The target was a DUF2141 domain-containing protein from Cyclobacteriaceae.

Target sequence: MFQLIFLLISLFSFQSNQASLELRIENAKNDQGLVRVLVFNQADGFPDKAGKAVRMANLSIKNKIAVITFDDLPPGNYAIAVFHDSSKSGKIRTNLVGFPLDRYGFSNNATGIMGPPSFEKAAFPITTGKNSITISMR

Starting nanobody, numbered sequentially along the chain: EVQLVESGGGLVQPGGSLRLSCAASDYISRVSAVGWYRQAPGKGREFVAAIYRGGKTLYADSVKGRFTISRDNSKNTVYLQMNSLRAEDTAVYYCAALDRYNPFKRYWGQGTQVTVSS

Structure prediction before any mutation:
């Protein structure tokens, strides 16, 4: 009886107005360097202004995959940008004409013409409780 | 920071022509592409045309054969020649530039109005 009541209290407390997001990032080039992550809840600054991101992470890579769980997210619409920083420079590498040499991706696997996608194309909803999303880098 | 200044917008009749200009403050050293987007009232920005550092051009299907993008590197300026204009071409036209070293970073101009009306 007490264990069941305790379990119900714990489940009720877990269902507060907060969310968690499990983020899986696939298709890194190799396990060297880091995957860098920026999470936005607004179009302003997406995808590259770290000061406008609501969460940031630098992730180790194993078997070409990086994973993280972000806790205590308010429900709402979010967009995520990631890249494989193979040199740990903090910057995506480009060739002589400016095309990316490092792999990168956005939520919804969104793409843009002449630059990154809009926040709206990359946006996905996060609802109270547990959420998960996968980004496949290109 | 790259700054972009558009000019050449205005009112024109259907079938007419306009030439837009986009002057970029550090075009050769900082950008990999310059191009144009447009936004009609109540709609999102849509891609129009771009010219890449290597000279490659790209056009939206809706403007192919009517619009020509070109550049003058000595003036750090990109031009959009718009011919055979239609009412559907009415929009605010924005110059956009893609950063040479950060492909996530795009610069925008303030926009120039193009109105096609009889």
């Amino acid at each position: 009886m007490f264990q069941l009541i305790f379990l119900l209290i714990s489940l009720f407390s877990f269902q507060s107005n907060q969310a968690s997001l499990e983020l899986r990032i696939e298709n890194a080039k190799n396990d060297q360097g880091l995957v860098r992550v920026l999470v936005f809840n607004q179009a302003d600054g997406f995808p590259d202004k770290a000061g406008k991101a609501v969460r940031m992470a630098n992730l180790s890579i194993k078997n070409k995959i990086a994973v993280i769980t972000f806790d205590d997210l308010p429900p709402g619409n979010y967009a995520i940008a990631v890249f494989h920083d193979s040199s740990k420079s903090g910057k995506i590498r480009t060739n002589l004409v400016g095309f990316p040499l490092d792999r990168y991706g956005f939520s919804n696997n969104a793409t843009g013409i002449m630059g990154p996608p809009s926040f709206e194309k990359a946006a996905f909803p996060i609802t109270t409780g547990k959420n998960s999303i996968t980004i496949s880098m290109r | 920071e790259v700054q972009l200044v558009e000019s050449g917008g205005g009112l024109v009749q259907p079938g007419g022509s306009l030439r837009l200009s986009c002057a970029a403050s550090d075009y050769i050293s900082r950008v990999s592409a310059v191009g144009w987007y447009r936004q009609a009232p109540g709609k999102g920005r849509e891609f129009v045309a771009a010219i890449y550092r290597g000279g490659k051009t790209l056009y939206a299907d809706s403007v192919k054969g009517r619009f020509t993008i070109s550049r003058d590197n000595s003036k750090n300026t990109v031009y959009l020649q718009m011919n055979s204009l239609r009412a559907e071409d009415t929009a605010v036209y924005y110059c956009a530039a893609l950063d040479r070293y950060n492909p996530f970073k795009r610069y925008w101009g303030q926009g120039t109005q193009v109105t096609v009306s009889s």

Every structure described here, and every gain, loss or neutral effect, was computed rather than measured.

The first trial changed binder tyrosine 101 to glycine in CDR3, where the tyrosine had only grazed target Ile92 and Thr94. Predicted binding was improved, and this design became the parent for the next trial. Glycine made the same marginal contacts, while binder Arg53 gained packing against target Val97. Removing a little-used ring may have let the loops settle better.

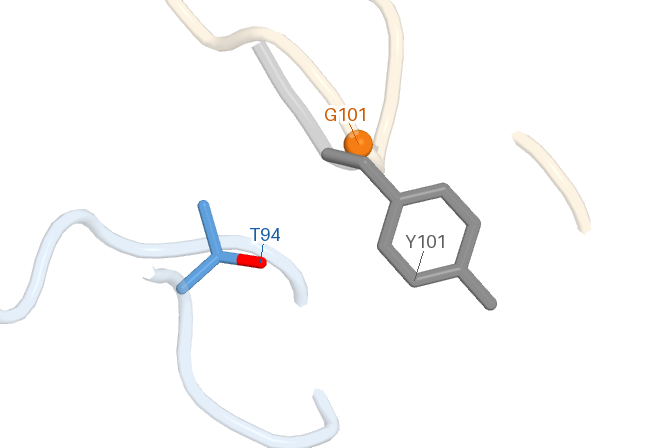
Tyrosine 101 to glycine near target Thr94, with the old side chain gray, the new residue orange and the target blue. Here and below, any dashes link polar atoms that lie close in one sampled model; the discussion ignores those that don't recur across predictions.

Trial 2 changed arginine 106 to asparagine in CDR3. The arginine had lain against target Gly115 and hydrogen-bonded to the backbone of Met114 and Pro116. The result was a predicted loss, and the parent stayed. Asparagine was probably too short, since it scarcely reached these residues, although binder Tyr37 gained a hydrogen bond to the target's Met114 backbone.

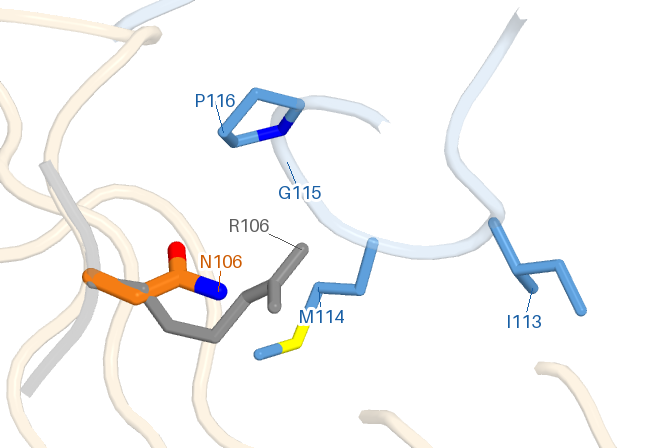
Arginine 106 to asparagine beside target Ile113 through Pro116.

Trial 3 changed arginine 53 to lysine, at a CDR2 position resting on target Val97. Predicted binding was essentially unchanged, and lysine was not kept. It made no lasting target contact, suggesting that the arginine's packing contributed little.

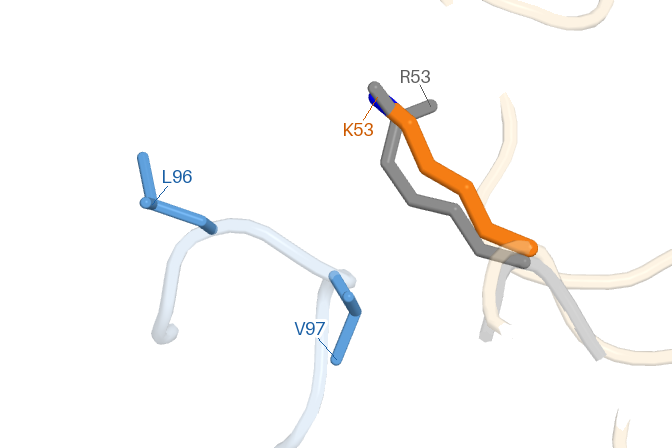
Arginine 53 to lysine near target Leu96 and Val97.

Trial 4 combined serine 32 to arginine in CDR1 with leucine 98 to tyrosine in CDR3. The old residues had touched target Gly98 and Gly115, respectively. The pair was predicted to diminish binding and was dropped. Arg32 met target Phe99, and Tyr98 covered target Met114 and Gly115. Other contacts formed, but binder Tyr52, Pro103 and Phe104 lost packing against target Phe99, Thr94 and Ile92, respectively. Either larger side chain may have shifted the interface.

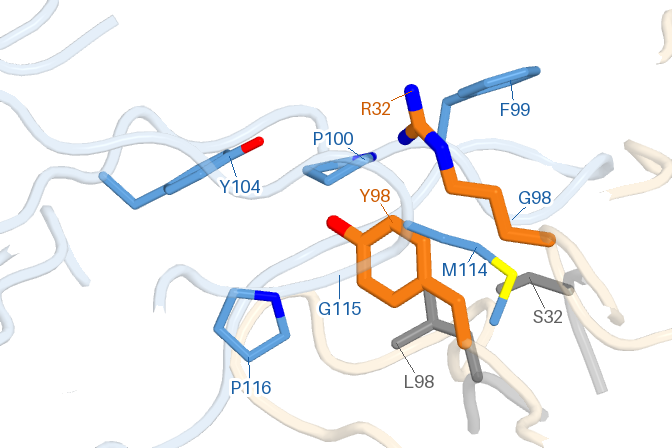
Serine 32 to arginine and leucine 98 to tyrosine, with target Gly98, Phe99, Met114 and Gly115.

Trial 5 changed phenylalanine 104 to tyrosine in CDR3. The ring had nestled among target Pro47, Ile92, Tyr104 and Phe106. This was a far poorer predicted binder, so the parent stood. The new ring left target Ile92 and Tyr104 and reached Asp48 and Pro116. This largely hydrophobic pocket may have accommodated the added hydroxyl poorly.

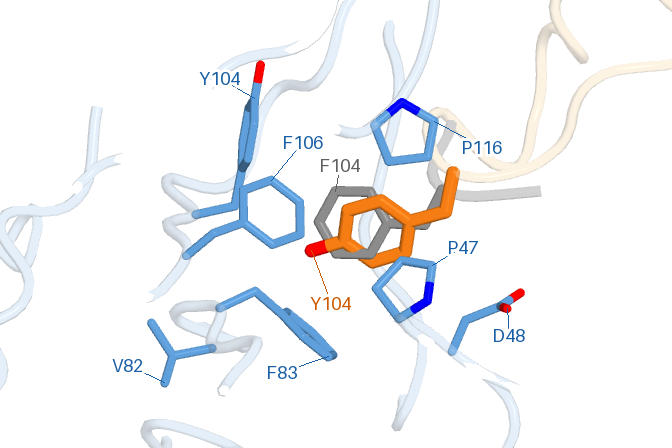
Phenylalanine 104 to tyrosine among target Pro47, Asp48, Tyr104 and Phe106.

Trial 6 changed arginine 106 to tyrosine, replacing the side chain that ran along target Met114, Gly115 and Pro116. The change was predicted to boost binding and entered the parent. Tyrosine packed along this stretch and hydrogen-bonded to the backbone of Gly115 and Pro116. Binder Phe47 and Tyr52 also gained contacts with target Met114. Unlike asparagine, tyrosine apparently offered both reach and a broad surface to lay against the loop.

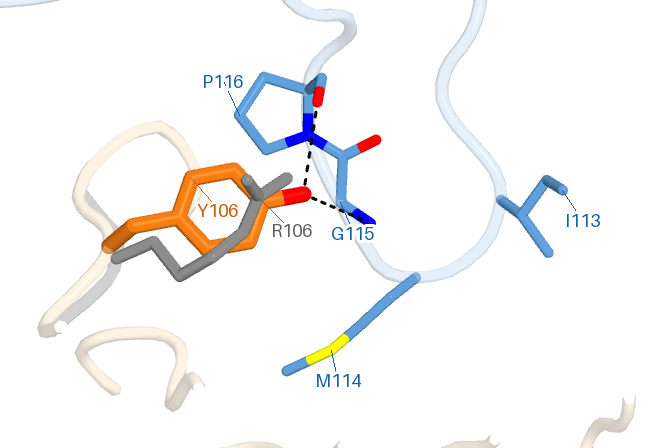
Arginine 106 to tyrosine alongside target Ile113 through Pro116.

Trial 7 changed valine 34 to methionine in CDR1, where valine had only brushed target Met114. The predicted effect was neutral, and valine stayed. The longer side chain engaged that residue no better, and binder Tyr106 lost its packing against it.

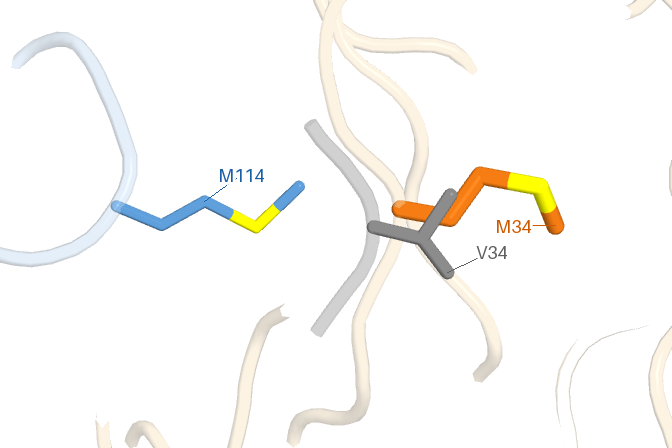
Valine 34 to methionine near target Met114.

Trial 8 paired valine 31 to isoleucine in CDR1 with glycine 54 to threonine in CDR2. Neither old residue had consistently touched the target. A predicted gain carried both changes into the parent. Ile31 still made no stable contact, whereas binder Thr54 and Arg100 now packed against target Val97. Covering that hydrophobic side chain plausibly helped, but neither change was tested alone.

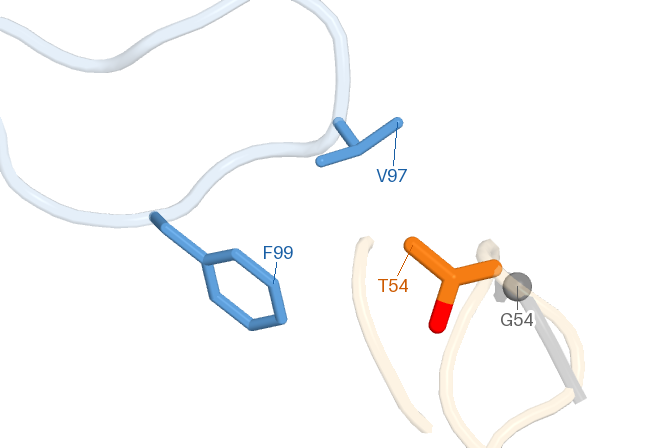
Glycine 54 to threonine near target Val97 and Phe99.

Trial 9 combined serine 32 to threonine with phenylalanine 104 to leucine. Serine had rested on target Gly98, and phenylalanine had occupied the hydrophobic pocket. Predicted binding stayed about level, and neither change was kept. Thr32 touched target Gly98 and Phe99 and hydrogen-bonded to the Val97 backbone, while binder Arg100 lost its packing on Val97. Leu104 packed against only target Ile92 and Pro116. Gains at one site may have offset losses at the other.

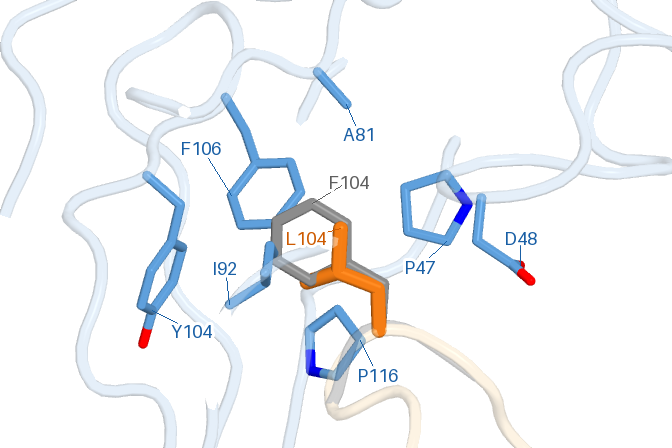
Phenylalanine 104 to leucine among target Pro47, Ile92, Phe106 and Pro116.

Trial 10 repeated phenylalanine 104 to tyrosine in the current parent, whose ring still sat in the same pocket. Predicted binding was greatly reduced, and phenylalanine remained. This time tyrosine kept all the old partners and added target Asp48 and Pro116. Lost contacts therefore could not explain the result; the hydroxyl's bulk, or the cost of burying it, was a likelier cause.

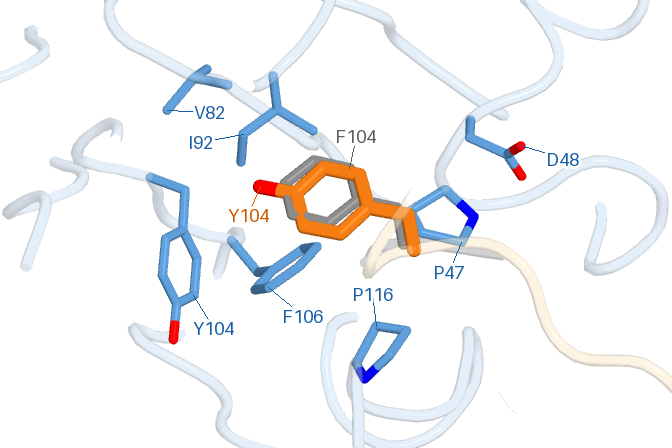
Phenylalanine 104 to tyrosine with target Asp48, Ile92, Tyr104 and Phe106.

Trial 11 joined tyrosine 52 to arginine in CDR2 with phenylalanine 104 to tryptophan in the pocket. Tyr52 had touched target Phe99 and hydrogen-bonded to the Met114 backbone. A large predicted loss left the parent in place. Arg52 kept the packing but lost the bond, while Trp104 reached additional target residues, including Ala81 and Phe83. Tryptophan may have crowded the pocket, though the new charge at position 52 could also have been responsible.

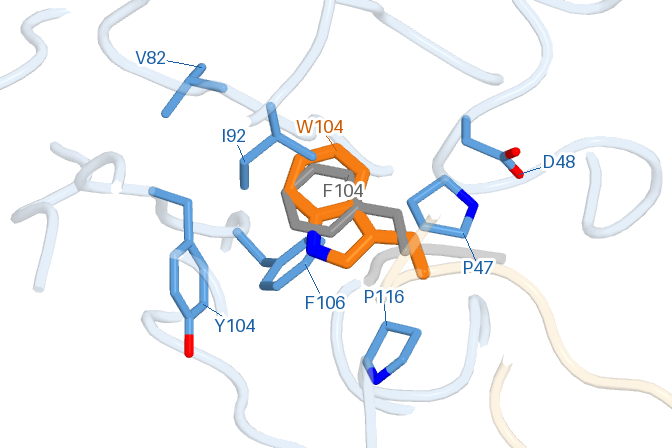
Phenylalanine 104 to tryptophan among target Pro47, Ile92, Tyr104 and Phe106.

Trial 12 changed tyrosine 52 to phenylalanine, removing the hydroxyl from the residue that bridged target Phe99 and Met114. Predicted binding hardly moved, and tyrosine was retained. Phe52 packed against target Met114 without a hydrogen bond, suggesting that the bond was dispensable when an aromatic ring remained.

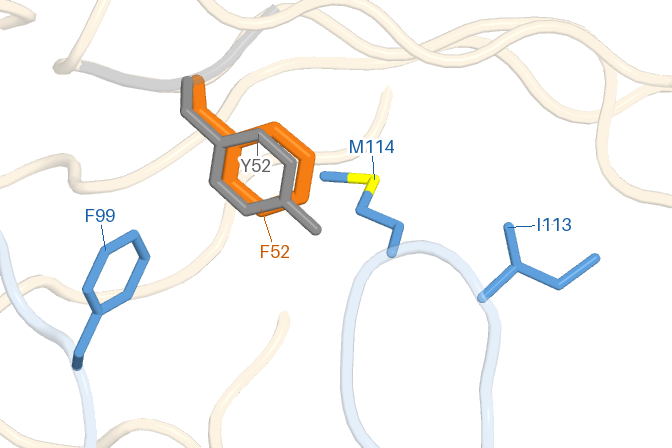
Tyrosine 52 to phenylalanine near target Phe99, Ile113 and Met114.

Trial 13 changed leucine 58 to lysine in CDR2, where leucine had leaned on target Ile113. The variant was a comparable predicted binder and was set aside. Lysine preserved the packing, probably through its hydrocarbon stem. Both it and binder Tyr52 gained hydrogen bonds to the target's Ile113 backbone, without evident benefit.

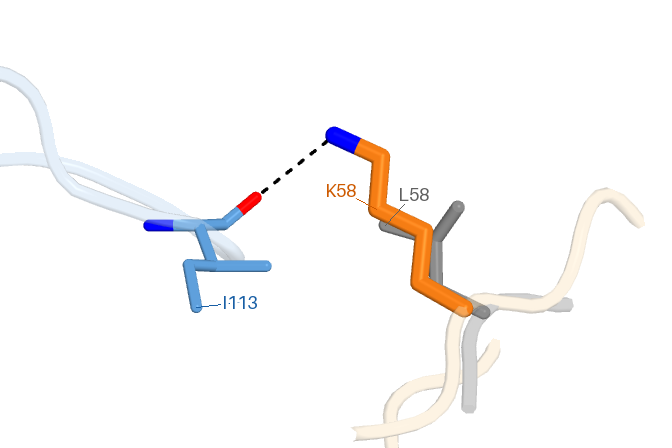
Leucine 58 to lysine beside target Ile113.

Trial 14 combined serine 32 to aspartate with phenylalanine 104 to tyrosine, replacing the residues that met target Gly98 and the pocket, respectively. The pair was predicted to diminish binding sharply and was discarded. The complex could not be modelled reliably, so its contacts were unknown. The loss agreed with the earlier tyrosine trials at position 104, although aspartate may have contributed.

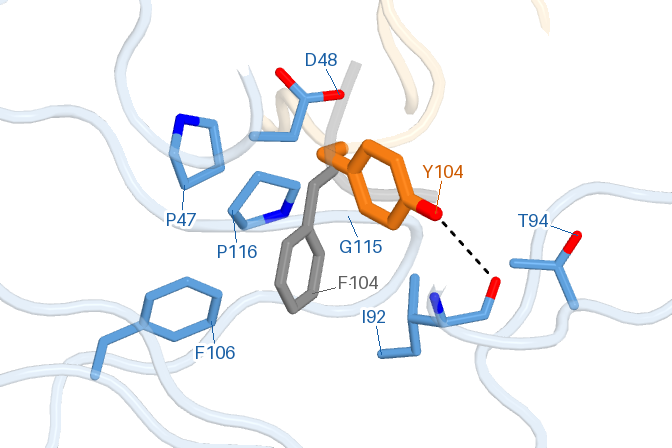
Phenylalanine 104 to tyrosine with target Pro47, Asp48, Ile92 and Phe106.

Trial 15 revisited valine 34 to methionine, with valine still at the fringe of target Met114. Predicted binding was again about the same, and the parent stood. Methionine remained peripheral, which probably limited its effect, although binder Ala96 gained packing against target Met114.

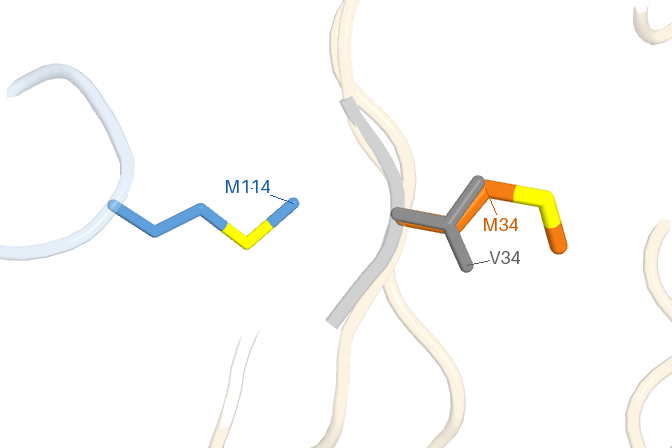
Valine 34 to methionine beside target Met114.

Trial 16 changed lysine 56 to serine, at a CDR2 position with no persistent target contact. The change was predicted to be neutral and was not adopted. Serine did not engage the target either, consistent with a position outside the interface.

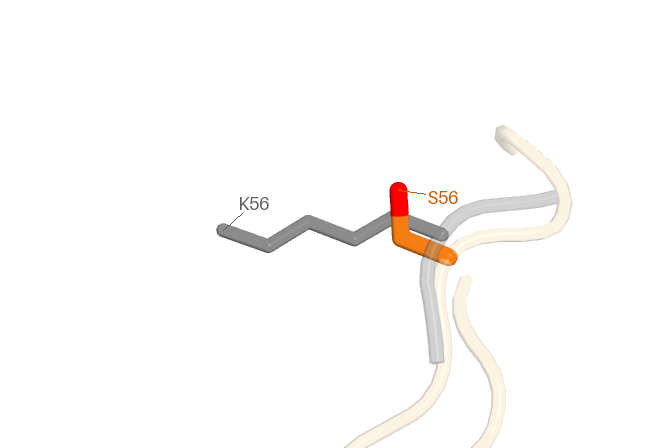
Lysine 56 to serine, with no target residue near enough to be drawn.

Trial 17 paired serine 32 to phenylalanine with asparagine 102 to glutamine. Serine had touched target Gly98, and the CDR3 asparagine had hydrogen-bonded to target Asp48. The design was a much poorer predicted binder and was dropped. Phe32 spread over target Val97, Gly98 and Phe99, but Gln102 lost the hydrogen bond and binder Leu98 lost its packing against target Gly115. Bulk at position 32, the longer amide at 102, or both may have disturbed the fit.

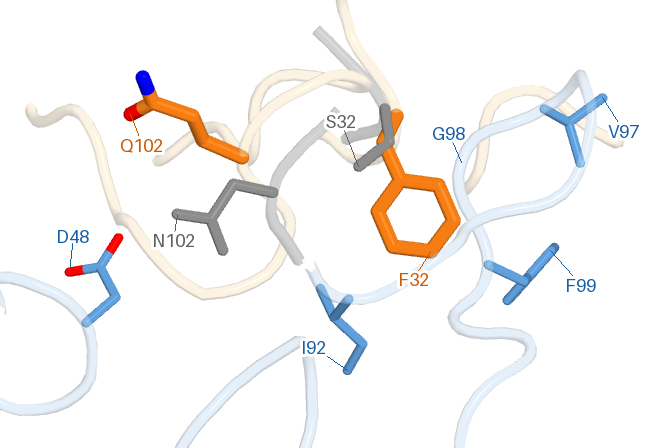
Serine 32 to phenylalanine and asparagine 102 to glutamine, with target Asp48, Val97, Gly98 and Phe99.

The best design was the parent established in trial 8, a far better predicted binder than the starting nanobody, with a confidently modelled interface. It carried valine 31 to isoleucine, glycine 54 to threonine, tyrosine 101 to glycine and arginine 106 to tyrosine.

Final sequence: EVQLVESGGGLVQPGGSLRLSCAASDYISRISAVGWYRQAPGKGREFVAAIYRTGKTLYADSVKGRFTISRDNSKNTVYLQMNSLRAEDTAVYYCAALDRGNPFKYYWGQGTQVTVSS

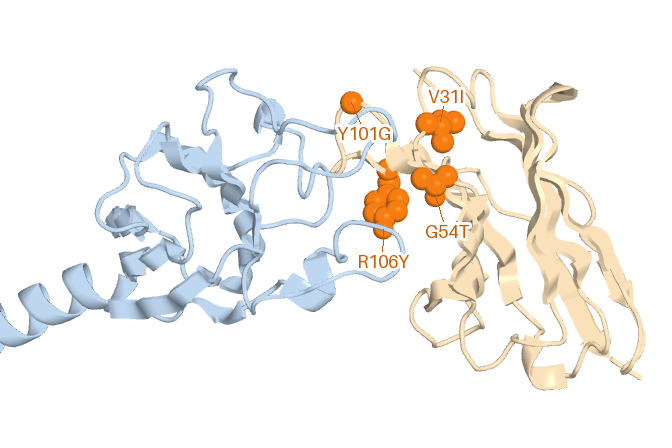
The final complex, with the target pale blue, the binder pale orange and the side chains that differ from the start as orange spheres.

Overall, the predictions favored close packing against the target's hydrophobic surfaces, supported by hydrogen bonds to its loop backbones. In CDR3, they favored phenylalanine at 104 for the pocket of target Pro47, Ile92, Tyr104 and Phe106, tyrosine at 106 along target Met114 through Pro116, and glycine at 101. Binder Thr54 against target Val97 was favored together with binder Ile31, and either tyrosine or phenylalanine served at 52. Binder Phe47, Ala50, Arg100 and Pro103 also lined the interface but were never varied.

The predictions argued most clearly against tyrosine at binder position 104, and also against the short asparagine at 106. More tentatively, since these changes came only in pairs, they disfavored tryptophan at 104, arginine at 52, bulky residues at 32, tyrosine at 98, and giving up the hydrogen bond from binder Asn102 to target Asp48.